Researcher: What surface does this antibody Fv cover on its target, a DUF3168 domain-containing protein from Lachnospiraceae?

Target: MKTAEQAIHDCLWKYLAAKLPVYESRPMKDVGYPFGDFEDFSTGYLATKGRALPQITVNLNIWDKHEKRSNVSAICSHLMDYARGLEKAYGYEVSLRISDSTFTINEDRTVTPSIWRGMVSLVFDIL

Starting design: VH: QITLKESGPTLVKPTQTLTLTCSFSGFSATDYDFTVGWIRQPPGKALEWLALITSYDVKQHTTSLKTRLTISKDTSKNQVVLTMTNMDPVDTATYYCARLFIDEVTGSTTIDIWGQGTTVTVSS VL: ELVLTQPPSVSAAPGQKVTISCSGSSSSLGDYDISWYQQLPGTAPKLLIYDDDERPSGIPDRFSGSKSGTSATLGITGLQTGDEADYYCGTYDYRRRVYVFGGGTELTVL

Backbone model:
């Protein structure tokens, strides 16, 4: 049986892998563009009266070439829409906390030509 | 009504390049969930996956044919084009284009609509 | 790499039930979403079952799917002569980003 963190990972992986190359971490070699990678997963707990409810935070990136900013924007936006609609992950009942979930598009100028990075942070409550 | 139709030559000679066009209607190459793929079937044999292209212009080609295959899309014409170089008699097959459906709840990927197919013979 | 294996042929009489198996190589199919395709003679394949056991609109409920362990199964009840076709299982390999088909099963209705 999967943990809640693994269940969310696998749903996000399945969704992304159907649309673009995705990796567990940023590749060490040039793999071309676009692609996505996972940065980290963390499990926290929201304490309530007599209970601690699991909360999963996912950080991942979407990368594309200098001329493809609109593609990064579209991928991040569609990923957010998928995550908003996700209600079940491998038997877990989940809900995206939209108020704590964000994406930010930054230009990475450490390389020439520069590249675009969509930094996505998703917070899921386990119900 | 969603439809896909393959077009291109029905006879090519060995070493020639095959170009097939998939024309579709009822959905758009600009849809964010757009995915179209190509499958072939040699006479009397099993289905063989070839390639796909997504809304993000991400392409995948089956490993065994990667150097021979090119896939592209023309969003203004609602078309996907497959090119296969250096044709050989073993490449004689019926070629299908198809739409892949990605379930937004489960993330699963399925081939939901197939074209009629076009038969390509590779012979001198 | 995932390989899907099907029996080359099955047969049954009209009105009977038949099952067609689809076995993964040595790995579980638990992380794979199995689809089934029907190819009538001289025609293109069409989607019969998706997500292991779901029927698209227009597919009668005498077609069913299931998955357990390393195997998926297509069931056909109330067999009709019009069911005589080739049947393929298939799945998307999310790690390799490639679609994988089984070898196909020829159903004969005697």

Modeller: It covers a largely helical patch and the adjoining loops, where lysines lie among aliphatic and aromatic side chains. All structures and outcomes here are computed, and none rests on measurement. H: and L: mark the binder's heavy and light chains, target residues have no prefix, and numbering is sequential along each chain. Each step modifies the template, meaning the best design so far.

Researcher: Is L:R97K, in CDR-L3, worth synthesizing for tighter binding?

Modeller: No, it is predicted to bind far worse. L:Arg97 lies against Ala17, Leu20 and Pro21, whereas the lysine cannot be placed reliably. Positive charge alone seems insufficient on this nonpolar patch, so arginine stays.

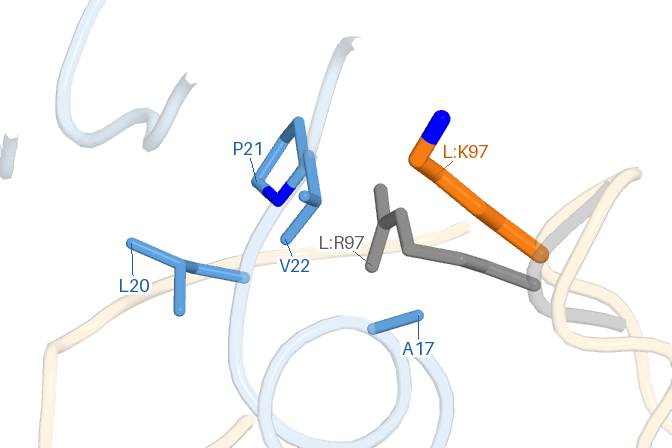
L:R97K near Ala17, Leu20 and Pro21, with the old side chain gray, the new one orange and target residues blue. Throughout, dashed lines are the polar contacts of just the one model drawn; the discussion ignores those that don't recur across predictions.

Researcher: How would you classify the effect of H:Y32D, in CDR-H1?

Modeller: Predicted binding is about unchanged. The tyrosine rests on His78. Aspartate keeps that contact, hydrogen-bonds to Tyr15, His78 and Lys19, and forms a salt bridge with Lys19. However, H:Tyr56 loses its packing on His78, which may offset the gains. The template stands.

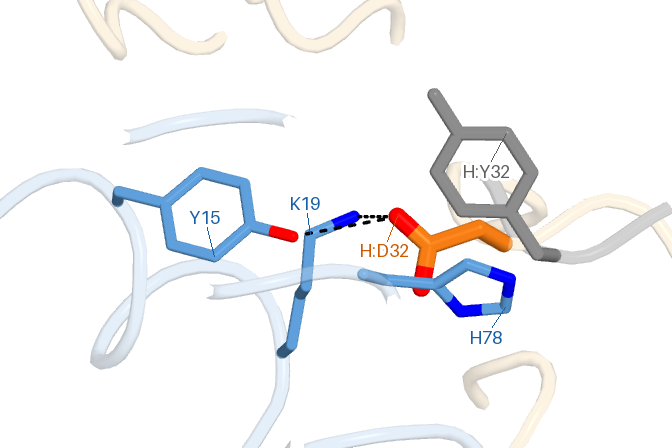
H:Y32D with Tyr15, Lys19 and His78.

Researcher: Suppose L:R97L is introduced. What happens to binding?

Modeller: Little change is expected. Leucine covers Ala17, Leu20 and Pro21 as arginine does. Together with the lysine result, this suggests that a well-seated side chain matters more here than charge. Arginine is retained.

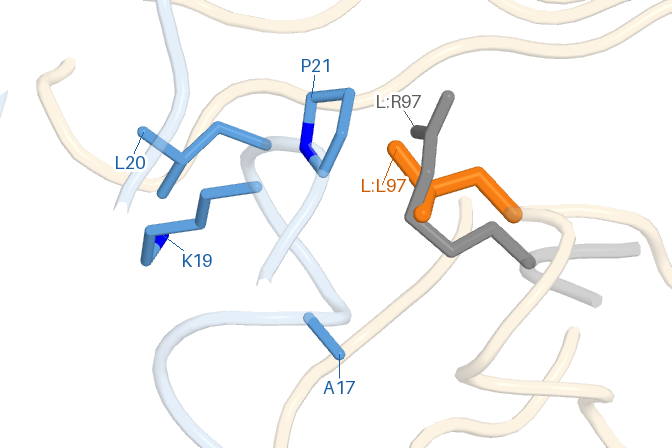
L:R97L beside Ala17, Leu20 and Pro21.

Researcher: With L:Y94F, in CDR-L3, would the binder hold on more firmly?

Modeller: Yes, more firmly in the prediction. Tyrosine lies against Lys14, and phenylalanine reaches Trp13 too. Without the hydroxyl, the ring may fit better against the indole and the lysine's hydrocarbon stem. This becomes the template, although H:Thr54 loses packing on Lys19 and H:Tyr56 on His78.

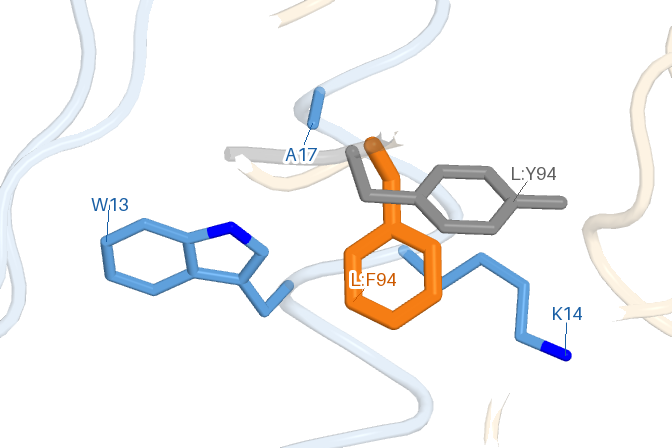
L:Y94F with Trp13, Lys14 and Ala17.

Researcher: Is L:F94M worth making at that same position?

Modeller: No, it is expected to bind worse. Methionine keeps Lys14 but lets go of Trp13, and new packing by H:Tyr56 and H:Ile102 does not compensate. A flat, nonpolar ring probably suits this spot better than a flexible chain. Phenylalanine stays.

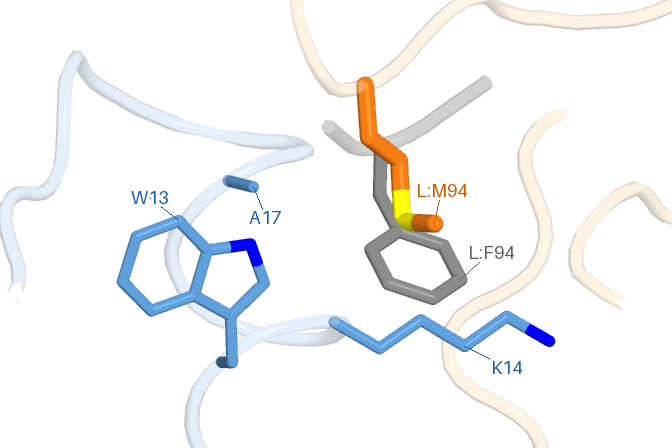
L:F94M with Trp13, Lys14 and Ala17.

Researcher: On the present template, does H:Y32D leave binding increased, decreased or unchanged?

Modeller: Increased, by prediction, and it is carried forward. Where tyrosine simply leans on His78, aspartate hydrogen-bonds to it and fits against both it and Ala74, while L:Arg97 loses Leu20. The same substitution is neutral without L:Y94F, so its value appears to depend on the rest of the interface.

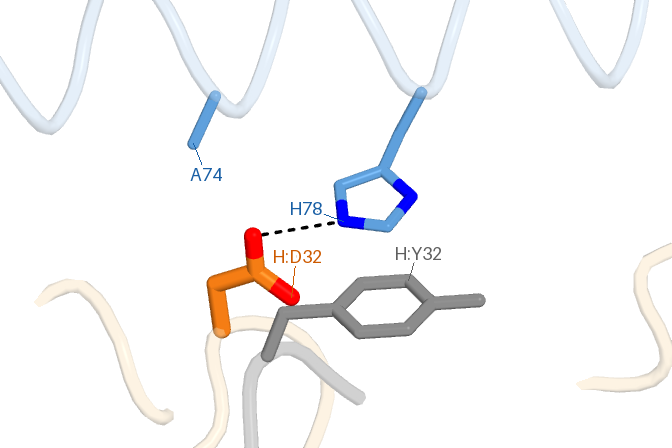
H:Y32D beside Ala74 and His78.

Researcher: What happens if H:E104W goes into CDR-H3?

Modeller: Modelled binding weakens sharply. Glutamate rests against Tyr15, hydrogen-bonds to it and pairs with the charge of Lys19. Tryptophan trades all that for contact with His78. Bulk seems a poor replacement for those polar interactions, and glutamate remains.

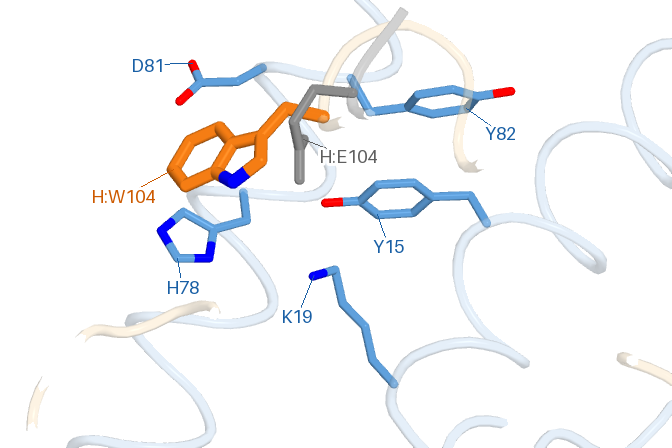
H:E104W among Tyr15, Lys19, His78 and Tyr82.

Researcher: Would L:Y92F, in CDR-L3, give a firmer hold?

Modeller: Yes, the computed hold is firmer, and the template takes it. Tyrosine touches Ala18 and hydrogen-bonds to the backbone of Ala17. Phenylalanine gives up that bond but lies across both alanines, whose methyl groups plausibly favor a nonpolar ring. Elsewhere L:Arg97 regains Leu20, while H:Asp32 loses packing on His78 and H:Glu104 its salt bridge to Lys19.

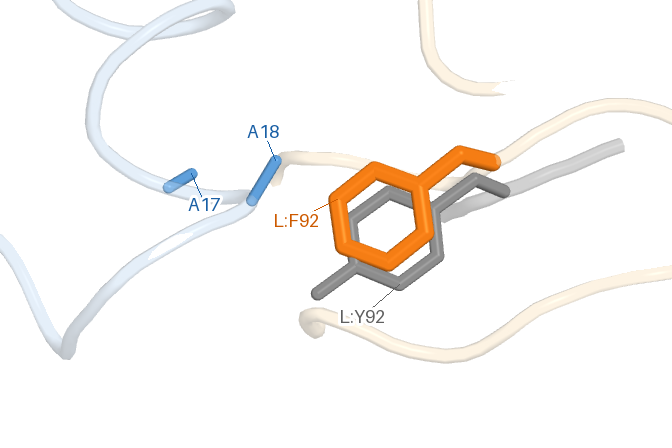
L:Y92F next to Ala17 and Ala18.

Researcher: Does L:D31G, in CDR-L1, merit synthesis if I want higher affinity?

Modeller: No, predicted affinity is much lower. Aspartate forms a salt bridge with Lys2, whereas glycine only grazes Lys14 and Tyr90. The heavy chain gains some contacts with His78, but H:Asp33 loses Lys19 and His78, and H:Ile102 loses Tyr15. Removing a charged anchor may unsettle the wider interface, so aspartate stays.

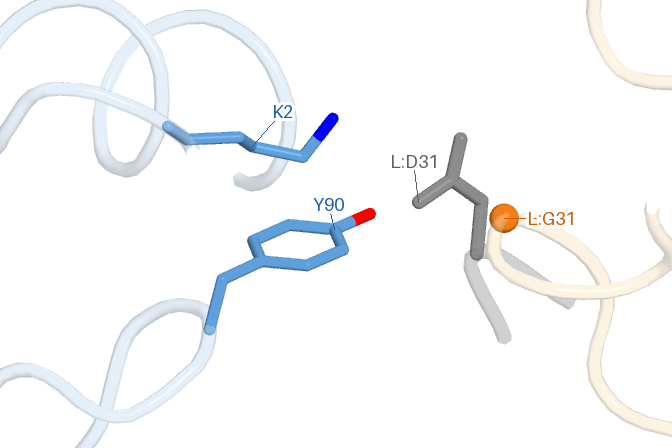
L:D31G with Lys2 and Tyr90.

Researcher: How would you classify H:T106Q, in CDR-H3, combined with L:D31G?

Modeller: Computed binding is decreased, and neither substitution is kept. The Lys2 salt bridge is again missing, and glutamine, like threonine, merely brushes Lys14 and Tyr82. The drop is smaller than with L:D31G alone, though glutamine's own contacts do not explain why.

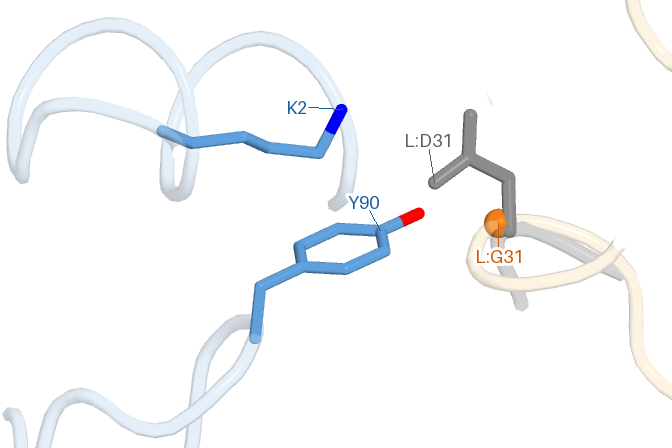
L:D31G in the paired variant, with Lys2 and Tyr90.

Researcher: Suppose CDR-H2 carries H:V58T. How does binding respond?

Modeller: It is predicted to improve. Threonine has nearly valine's shape and preserves its packing on Leu20, Pro21 and Pro34, while adding a hydrogen bond to the Lys19 backbone. That bond, gained without sacrificing fit, is a likely reason. Backbone hydrogen bonds also appear from L:Asp31 to Tyr90 and from L:Phe94 to Trp13, though L:Arg95 nears the like charge of Lys2. This is the new template.

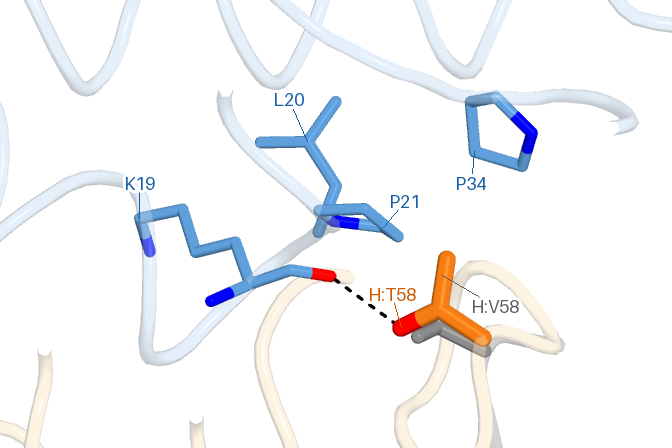
H:V58T with Lys19, Leu20, Pro21 and Pro34.

Researcher: Would the binder grip more firmly with L:R96K, in CDR-L3?

Modeller: No, the modelled grip is about as before. Neither side chain makes lasting contact with the target, and the charge is conserved, so there is probably little to alter. The template keeps arginine.

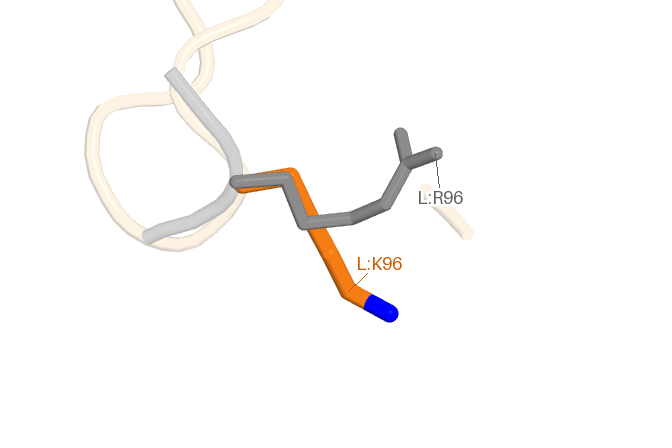
L:R96K, with no target residue near enough to be drawn.

Researcher: Is H:G107Y, in CDR-H3, a variant to make for tighter binding?

Modeller: No, it is expected to bind much worse. Glycine skims Lys14, Tyr15 and Tyr82, while tyrosine presses on Tyr15 and Tyr82. H:Asp32 and H:Tyr56 gain contacts, but H:Ile102 loses Tyr15, and H:Asp33 loses Lys19 and His78. The ring may crowd its neighbors, or the loop may need glycine's backbone freedom. Glycine stays.

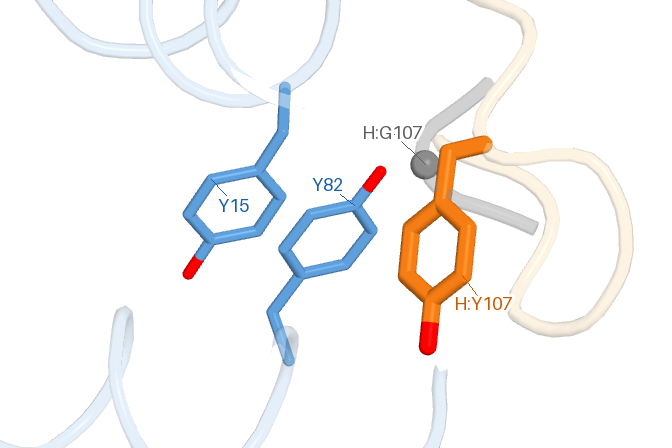
H:G107Y beside Tyr15 and Tyr82.

Researcher: Classify H:T35V, in CDR-H1, together with H:D103N, in CDR-H3.

Modeller: Predicted binding is increased, and both enter the template. H:Val35, like the threonine, hardly reaches Ala18, and neither H:Asp103 nor H:Asn103 steadily engages the target. Meanwhile H:Asp32 takes over from H:Asp33 the Lys19 salt bridge and packing on His78, and also settles against Lys19. The effect may be indirect, through loop arrangement, and cannot be assigned to either substitution alone.

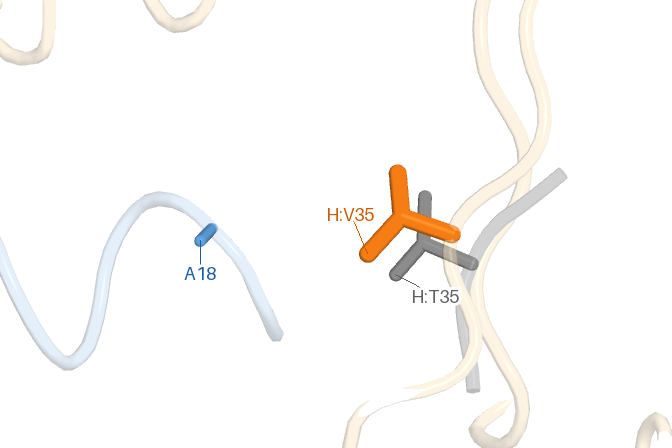
H:T35V near Ala18.

Researcher: Suppose H:D32P and L:F92I are introduced together. What follows?

Modeller: Computed binding weakens greatly, and neither is kept. Proline still touches His78 and makes a backbone hydrogen bond to Lys19, but lacks aspartate's salt bridge and its bond to His78. Isoleucine loses phenylalanine's hold on Ala17 and Ala18. H:Ile102 and H:Glu104 also lose interactions with Tyr15. Either substitution, or both, could be responsible.

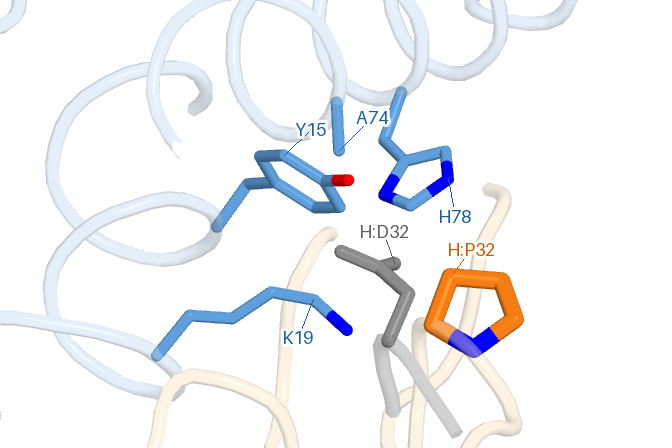
H:D32P with Tyr15, Lys19, Ala74 and His78.

Researcher: With H:S108N, in CDR-H3, is the target held more firmly?

Modeller: No, about as firmly, according to the prediction. Serine scarcely meets Lys14. Asparagine hydrogen-bonds to it, but L:Asp33 loses its salbridge to that lysine, so the changes may cancel. Serine is retained.

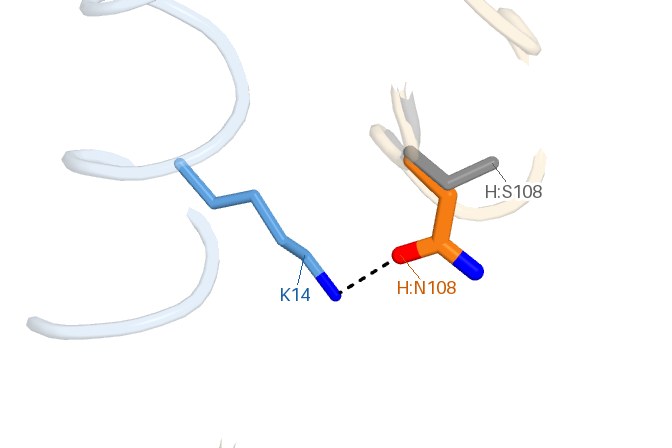
H:S108N next to Lys14.

Researcher: Which design ranks best overall?

Modeller: The one carrying H:Y32D, H:T35V, H:V58T, H:D103N, L:Y92F and L:Y94F. It is predicted to bind far better than the start, and its interface is modelled with confidence.

Its sequence: VH: QITLKESGPTLVKPTQTLTLTCSFSGFSATDDDFVVGWIRQPPGKALEWLALITSYDTKQHTTSLKTRLTISKDTSKNQVVLTMTNMDPVDTATYYCARLFINEVTGSTTIDIWGQGTTVTVSS VL: ELVLTQPPSVSAAPGQKVTISCSGSSSSLGDYDISWYQQLPGTAPKLLIYDDDERPSGIPDRFSGSKSGTSATLGITGLQTGDEADYYCGTFDFRRRVYVFGGGTELTVL

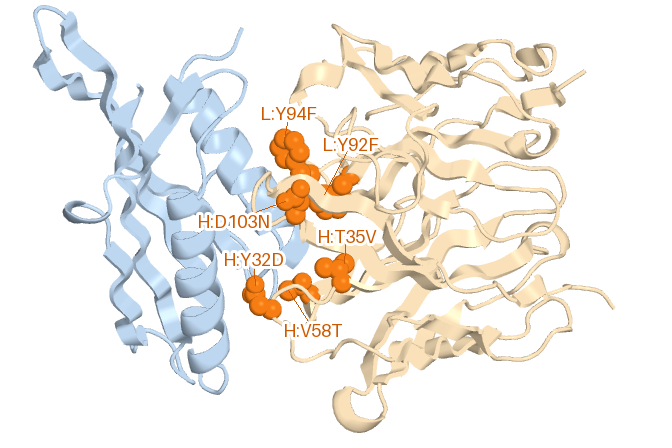
The final complex, with the target pale blue, the binder pale orange and side chains that differ from the start as orange spheres.

Researcher: What does this target want from a binder?

Modeller: The predictions favor nonpolar rings in CDR-L3, with L:Phe92 over Ala17 and Ala18, and L:Phe94 against Trp13 and Lys14. The patch of Ala17, Leu20 and Pro21 accepts L:Arg97 or leucine about equally. H:Thr58 supplies a small branched side chain that both packs and bonds to the target backbone, while H:Thr54, H:Tyr56 and H:Ile102 gather around Lys19.

Around that packing, they favor acidic side chains facing basic or polar partners: L:Asp31 at Lys2, H:Asp32 at Lys19 and His78, and H:Glu104 at Tyr15. L:Asp33 likewise pairs with Lys14. H:Val35 and H:Asn103 are supported only as a pair.

They disfavor large aromatics in place of H:Glu104 or H:Gly107, glycine for L:Asp31, lysine for L:Arg97, methionine for L:Phe94, and H:D32P combined with L:F92I. An added contact is best judged alongside whatever the rest of the interface gives up for it.